The starting design is a nanobody that sits against a helical surface of a HEPN domain protein. Every structure and binding effect described here is computed, with none measured.

Target: MSEIDDLLRKAQRKLGAAKKLLGLEEYEDAISRAYYCIFHASKAALASENSFPKTHEGTLREFGLHFVKEKKLPRELGIIFSDAKSLRETADYALRPVLGSEDAEWIVEAAERFLKSVSEYLKRPS

Starting nanobody: EVQLVESGGGLVQTGGSLRLSCTASGSTSRFFLMGWYRQVPGTQYELVAGITRFGNIDYEDSVKGRFTISRDNAKNTLYLQMNSLKPEDTGMYYCAGLYISEFRTSWGQGTQVTVSS

This is the structural model for those sequences.
């Protein structure tokens, strides 16, 4: 049982939670869970390159260096990760609700795409 | 389907400036990313500058500090201010809007930028 498999399973659980929260119209919570799907998937990818950054900013940077700059994954995944991080920060720090259904729907779909792309990459023979 | 129309290309000397515009026929709120792509010789398109739905901006390394992307949502228009132009910036520039679902893309027709020495 590998750390990569554990991280991918954790990412899948976060996506499932995000979808349920979206259906309950709990948009900020759905946004948070979807972001953590992306985060754990990115850590699974980085673990495959023996990279273990300790911060969210470091994880984003290392993902860009190892997978986007090296053209192992589409550049759009790095853009998704950066945008999702900003959205989650807005959801966490806003004193008033500023995020709605369109924001939550976007990040849940983005997280699903991100996880699928990373999972498919990690299953390919070397 | 949202239509994208570019303008602002042309011939300019090294060190010069151009401003590209991209006007959308309708709301761009469904694009996850709008951006400017240029065609690298062969078949590959390269993202030059992009702005996301939530305002995050991404620049290709070779244009950072020289190009500025911006948008005016009231006019459904995306801009690329291109300063300190180099011959290497010569190419066909396309405005594109990307949907998150399967990365479907709406493309403009392109506008030529030519930088002479």
């Amino acid at each position: 049982m590998s750390e990569i498999d554990d991280l991918l399973r954790k990412a899948q659980r976060k996506l499932g939670a995000a979808k349920k929260l979206l259906g309950l119209e709990e948009y900020e919570d759905a946004i948070s869970r979807a972001y953590y799907c992306i985060f754990h998937a990115s850590k699974a990818a980085l673990a495959s390159e023996n990279s273990f950054p300790k911060t969210h900013e470091g994880t984003l940077r290392e993902f860009g260096l190892h997978f986007v700059k090296e053209k192992k994954l589409p550049r759009e995944l790095g853009i998704i990760f950066s945008d999702a991080k900003s959205l989650r920060e807005t959801a966490d720090y806003a004193l008033r609700p500023v995020l709605g259904s369109e924001d939550a729907e976007w990040i849940v779909e983005a997280a699903e795409r991100f996880l699928k792309s990373v999972s498919e990459y990690l299953k390919r023979p070397s | 389907e949202v239509q994208l129309v570019e303008s602002g290309g042309g011939l300019v000397q090294t060190g010069g400036s151009l401003r590209l515009s991209c006007t959308a026929s309708g709301s761009t709120s469904r694009f996850f990313l709008m951006g400017w792509y240029r065609q690298v010789p062969g078949t590959q398109y390269e993202l030059v500058a992009g702005i996301t739905r939530f305002g995050n901006i991404d620049y290709e390394d070779s244009v950072k500090g020289r190009f500025t992307i911006s948008r005016d949502n009231a006019k459904n228009t995306l801009y690329l201010q291109m300063n300190s132009l180099k011959p290497e910036d010569t190419g066909m520039y396309y405005c594109a809007g990307l949907y998150i679902s399967e990365f479907r893309t709406s493309w403009g027709q392109g506008t030529q930028v030519t930088v002479s020495s």

Numbering runs sequentially along each chain rather than following an antibody scheme. The binder's CDR1 lays Phe32 against the target's Glu76, Ile79, Ile80 and Trp106. From CDR2, Thr52 and Asn56 hydrogen-bond to target Asp83, Phe54 lies against Asp83, Leu87, Asp103 and Trp106, and Arg53 and Asp58 form salt bridges with Glu102 and Arg75, respectively. CDR3 brings Ile100 and Phe103 onto the target's Ile80 and its surroundings.

## Mutant 1: F32Y

For the F32Y variant, the predicted affinity improves greatly. Binder residue 32 gives up the target's Glu76 and Ile79, stays on Ile80 and Trp106, and now touches and hydrogen-bonds to Asp83. The likely advantage is that tyrosine keeps a ring on the hydrophobic patch while offering a hydroxyl to the acid beside it. Elsewhere, binder Glu46 gains a salt bridge to target Lys71, while Phe54 leaves Leu87 and Asp103, and Leu98 leaves Glu76. This mutant becomes the parent.

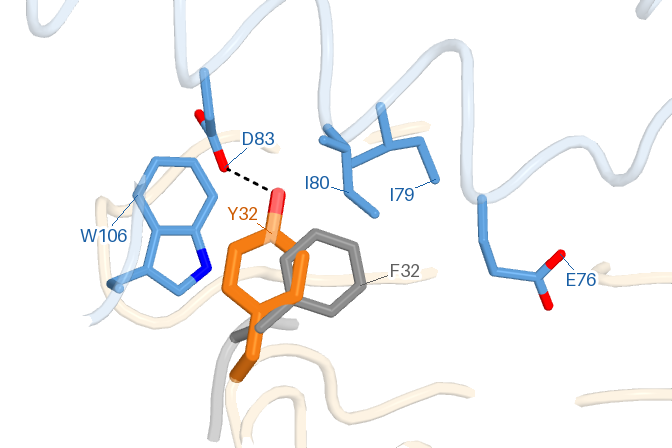
F32Y, with the old side chain in gray, the new one in orange, and target Glu76, Ile79, Ile80, Asp83 and Trp106 in blue. Here and below, any dashes link polar atoms that lie close in one sampled model; the text goes by what most predictions agree on, which may be fewer bonds.

## Mutant 2: Y59Q+S101D

Against the target, Y59Q+S101D makes for a much worse predicted binder. In the parent, the backbone of Tyr59 hydrogen-bonds to target Arg75, and Ser101 grazes Glu109. The mutant cannot be placed reliably. An aspartate beside Glu109 could be repelled, but either replacement may be responsible.

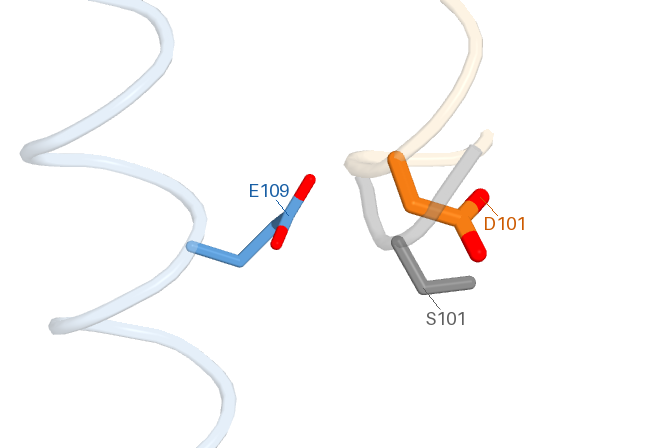
S101D beside the target's Glu109.

## Mutant 3: Y59L

Once Y59L is made, the modelled interaction is severely undermined. Leu59 keeps the backbone hydrogen bond to target Arg75, so the contacts do not explain the loss. The tyrosine may help support CDR2 within the binder.

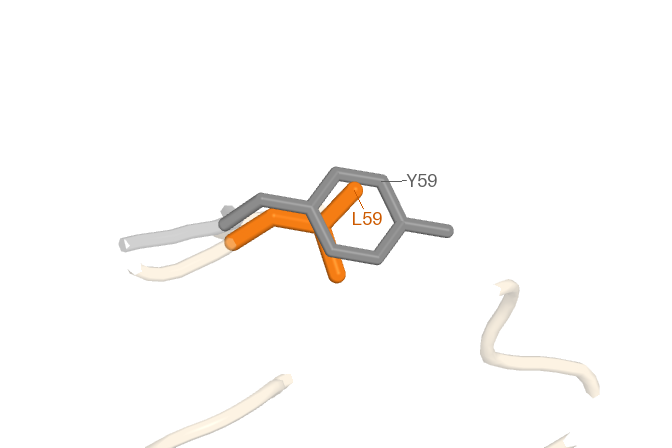
Y59L, with no target residue near enough to be drawn.

## Mutant 4: D58L

The binder bearing D58L is predicted to engage the target far less tightly than the parent does. Leucine still rests on target Ile79 but cannot replace the aspartate's salt bridge to Arg75. Binder Tyr32 also slips from Ile80 and Asp83 toward Glu76 and Ile79, losing its hydrogen bond, and a new salt bridge from binder Arg30 to Glu105 does not compensate. I infer that Asp58 helps hold the interface in register.

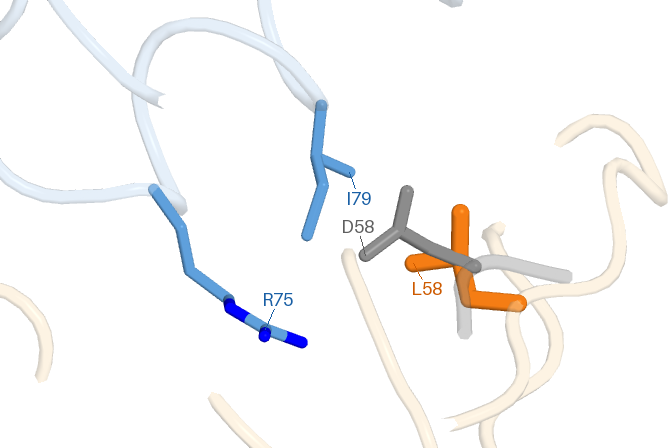
D58L with the target's Arg75 and Ile79.

## Mutant 5: N56V

For the N56V variant, the computed affinity declines sharply. The parent's Asn56 lies against target Asp83 and hydrogen-bonds to it, whereas the mutant has no dependable pose. Valine has no side-chain donor and would probably leave that carboxylate less well satisfied.

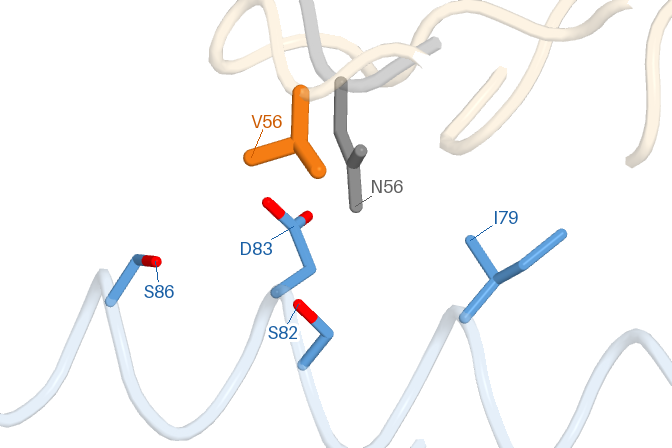
N56V near the target's Ile79, Ser82, Asp83 and Ser86.

## Mutant 6: R53K+R104S

R53K+R104S makes for a better predicted binder. The parent's Arg53 forms salt bridges with target Glu102 and Asp103; Lys53 instead lies against Trp106, where its aliphatic stem may suit the indole. Binder residue 104, in CDR3, has no persistent target contact as either arginine or serine. The credit cannot be divided between the replacements, and both go forward in the new parent.

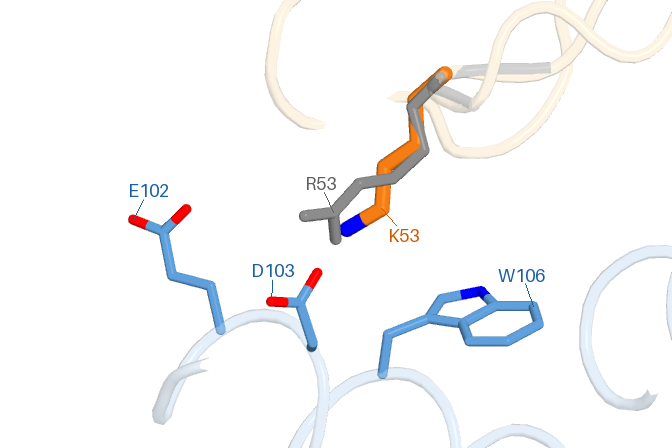
R53K with the target's Glu102, Asp103 and Trp106.

## Mutant 7: I100D+F103V

With I100D+F103V, the predicted interaction is badly weakened. In the parent, Ile100 covers the target's Ile80, Trp106, Glu109 and Ala110, and Phe103 meets Ile80 and Arg113. Neither new residue keeps a stable contact. The binder shifts, losing the hydrogen bond from its framework Tyr37 to Glu76 and the packing of Thr52 and Asn56 against Asp83. A carboxylate seems poorly suited to a greasy patch bordered by Glu109, though the smaller valine may contribute too.

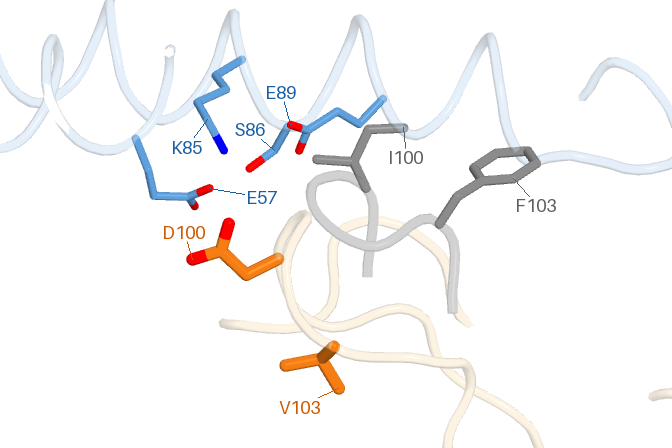
I100D+F103V, with the old binder laid onto the new pose, near target Glu57, Lys85, Ser86 and Glu89.

## Mutant 8: Y32V+T52Y

The Y32V+T52Y binder is expected to hold the target far less tightly than the parent, and no trustworthy pose emerges. Both original residues hydrogen-bond to target Asp83. Valine removes the ring and hydroxyl at 32, while tyrosine at 52 may crowd the space around the acid; either could be enough.

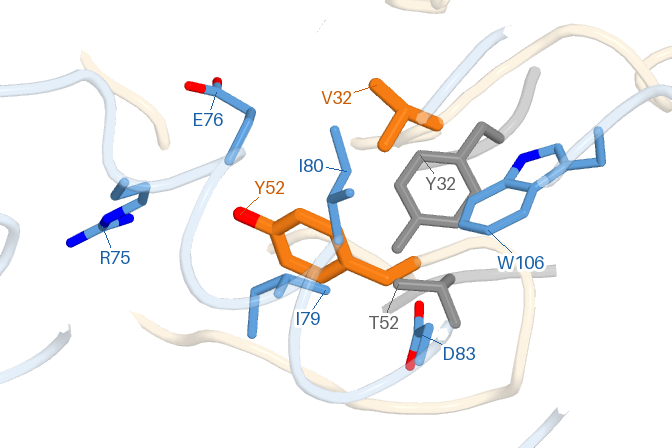
Y32V+T52Y with target Arg75, Glu76, Ile79, Ile80, Asp83 and Trp106.

## Mutant 9: I100F

For the I100F variant, the predicted affinity declines. Phenylalanine keeps the target's Trp106 but loses Ile80, Glu109 and Ala110, and binder Lys53 comes off Trp106. Hydrophobicity alone is apparently insufficient here: the compact, branched isoleucine seems to fit where a flat ring does not.

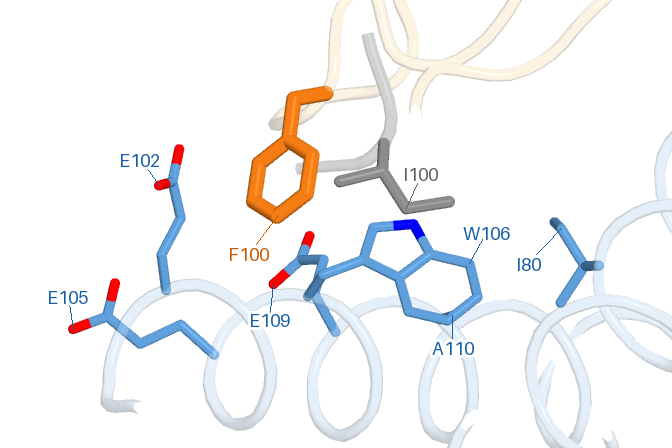
I100F among target Ile80, Glu102, Glu105, Trp106, Glu109 and Ala110.

## Mutant 10: F103Q

Against the target, F103Q makes for an essentially unchanged binder in the prediction. Glutamine loses the ring's contact with target Ile80 but still lies along Arg113. The ring thus looks dispensable, perhaps because binder Tyr32 and Ile100 already cover Ile80. The parent keeps Phe103.

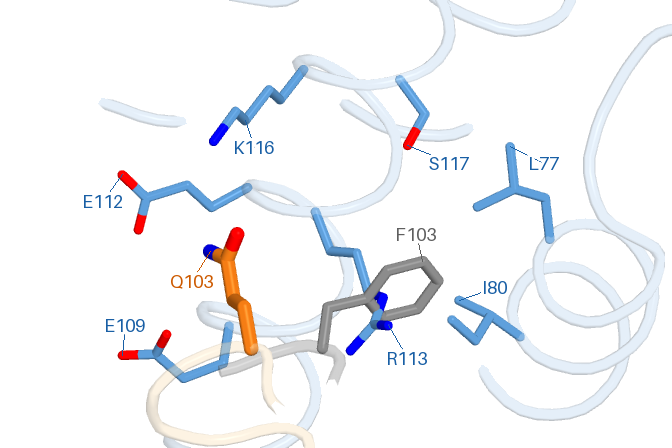
F103Q near target Leu77, Ile80, Glu109, Arg113 and their neighbors.

## Mutant 11: Y59Q+S101A

Once Y59Q+S101A is made, the computed interaction is undermined. Gln59 retains the backbone hydrogen bond to target Arg75, and Ala101 touches Glu109 as the serine does, so the contacts offer no explanation. The result fits a supporting role for Tyr59, as Y59L suggests, but the alanine could also matter.

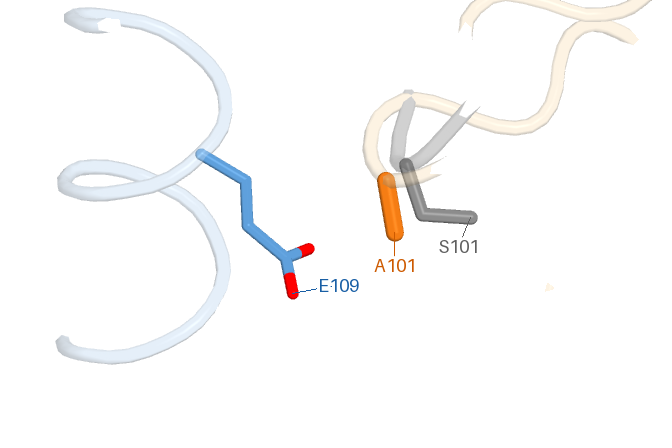
S101A beside the target's Glu109.

## Mutant 12: Y32R

The binder bearing Y32R is modelled as engaging the target much less tightly than the parent does, with no convincing pose. Arginine could in principle pair with target Asp83, but it is a poor substitute for a ring on Ile80 and Trp106. The site appears to need aromatic packing as well as a polar tip.

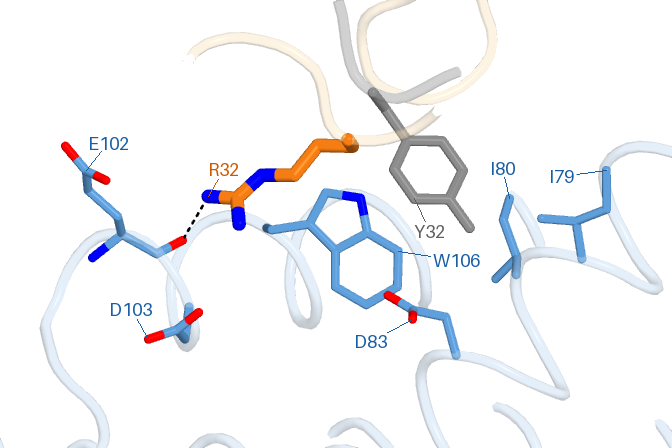
Y32R with target Ile79, Ile80, Asp83, Glu102, Asp103 and Trp106.

## Mutant 13: F54H

For the F54H variant, the predicted affinity falls steeply. The parent's Phe54 rests on target Asp83 and Trp106, while the mutant's position is uncertain. Histidine's smaller, more polar ring probably makes a poorer partner for the tryptophan.

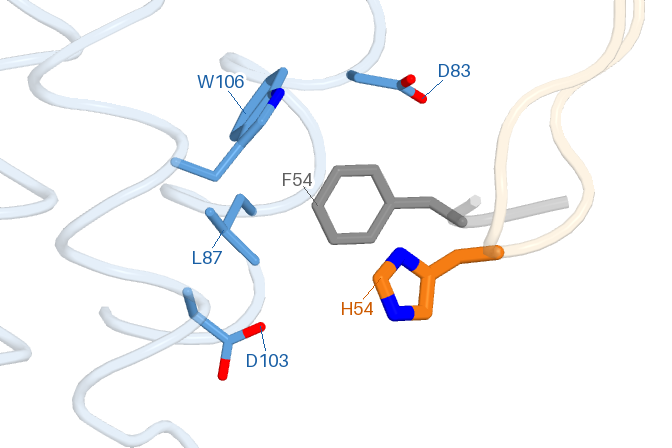
F54H, laid onto the earlier design's pose, with target Asp83, Leu87, Asp103 and Trp106.

## Mutant 14: Y32Q+I100F

Y32Q+I100F makes for a far worse predicted binder, again without a reliable pose. The replacements alter residues that jointly cover the target's Ile80 and Trp106. I100F is unfavorable by itself, and losing the ring at binder position 32 plausibly adds to the damage.

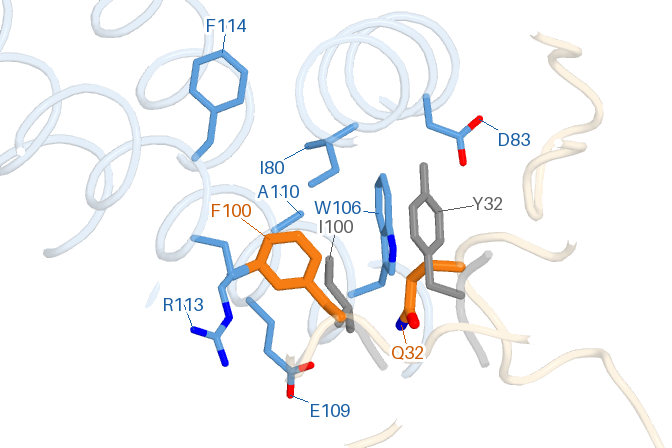
Y32Q+I100F among target Ile80, Asp83, Trp106, Glu109, Ala110, Arg113 and Phe114.

## Mutant 15: L33R+D58R

With L33R+D58R, the modelled interaction is greatly weakened. The parent's Leu33 only brushes target Glu76 and Ile79, whereas Asp58 pairs with Arg75. The mutant cannot be positioned with confidence. Putting a positive charge opposite Arg75 is the obvious suspect, although the effect of Arg33 cannot be separated out.

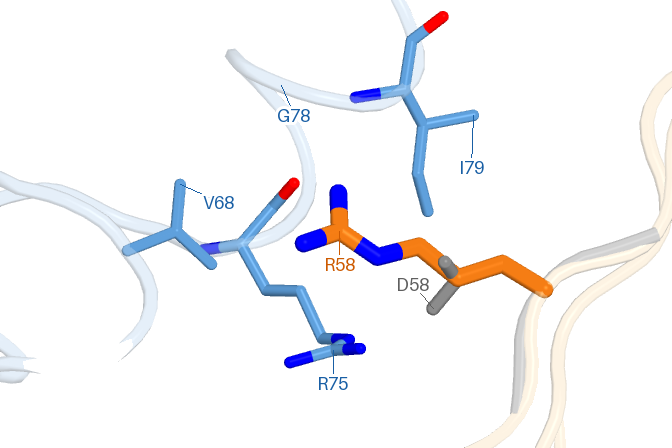
D58R, laid onto the earlier design's pose, near target Val68, Arg75, Gly78 and Ile79.

## Mutant 16: F54L+D58T

The F54L+D58T binder is predicted to grip the target far less tightly than the parent. Leu54 still meets target Asp83 and Trp106, and Thr58 stays on Ile79, but a hydrogen bond replaces the salt bridge to Arg75. Binder Lys53 trades Trp106 for a salt bridge with Glu102, and Ile100 leaves Glu109. Similar contacts may conceal weaker chemistry, with a ring lost at one position and a charge at the other.

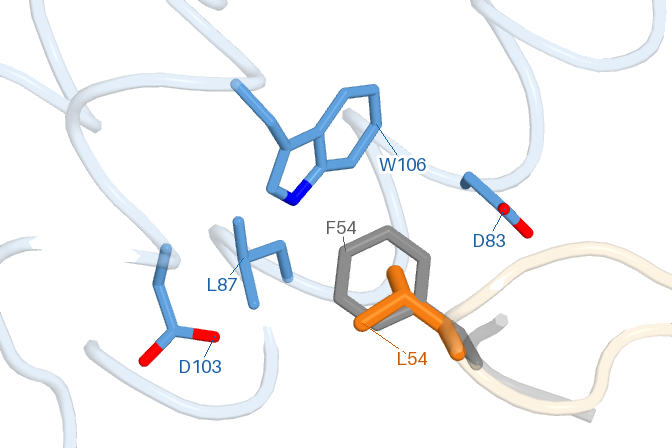
F54L with target Asp83, Leu87, Asp103 and Trp106.

## Mutant 17: F54Y

For the F54Y variant, the computed affinity drops heavily. Tyr54 stays on target Trp106 and hydrogen-bonds to Asp83, but the pose shifts, taking binder Leu47 off Arg75 and Lys53 off Trp106. The same added hydroxyl that helps at position 32 seems to fit here only by displacing the binder.

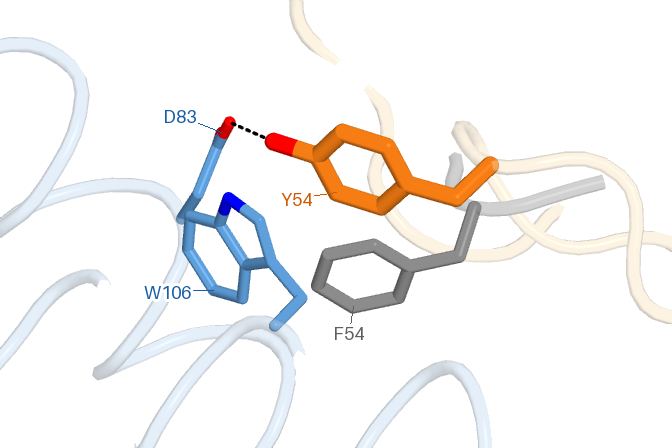
F54Y, with the old binder laid onto the new pose, beside target Asp83 and Trp106.

## Mutant 18: F54N

Against the target, F54N makes for a much worse predicted binder. Asparagine loses target Trp106 and only skims Asp83 and Asp103. Binder Thr52 no longer packs against Asp83, and Lys53 leaves Trp106. Taken together, the replacements at 54 suggest a site that wants both the size and the nonpolar character of phenylalanine.

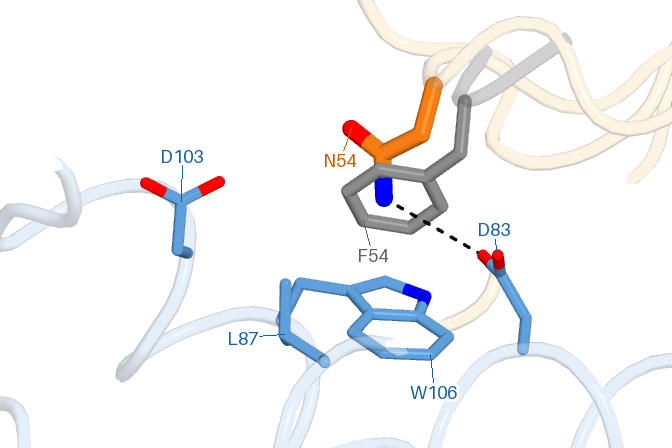
F54N with target Asp83, Leu87, Asp103 and Trp106.

## The final design

The best design is mutant 6, carrying F32Y+R53K+R104S. Its interface is confidently modelled, and it is predicted to bind far better than the starting nanobody.

Final nanobody: EVQLVESGGGLVQTGGSLRLSCTASGSTSRFYLMGWYRQVPGTQYELVAGITKFGNIDYEDSVKGRFTISRDNAKNTLYLQMNSLKPEDTGMYYCAGLYISEFSTSWGQGTQVTVSS

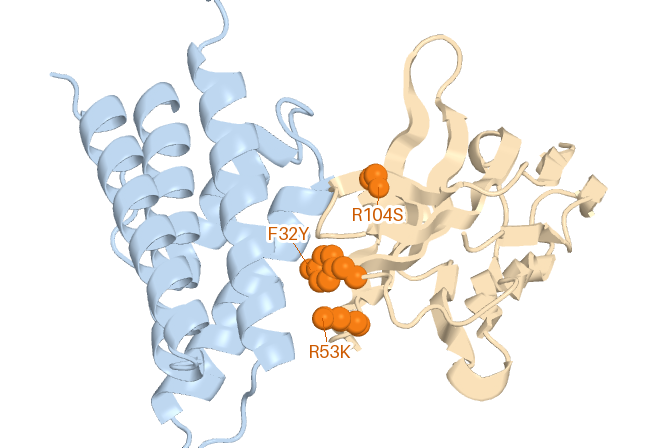
The final complex, with the target pale blue, the binder pale orange, and side chains that differ from the start as orange spheres.

The predictions favor a binder that covers the target's Ile80 and Trp106 with well-fitted nonpolar groups and surrounds Asp83 with hydrogen-bond donors. That means tyrosine at binder position 32, which does both jobs, phenylalanine at 54, branched isoleucine at 100, and small polar residues at 52 and 56. They also favor aspartate at 58 opposite target Arg75, and tyrosine at 59 for reasons the contacts leave open. Lys53 and Ser104 are favored as a pair, while 103 tolerates glutamine.

They argue against removing the ring at 32, changing its size or polarity at 54, putting a ring at 100, or making 56 or 58 hydrophobic. Like charges facing the target's Arg75 or Glu109 also look best avoided, though that evidence comes only from paired replacements.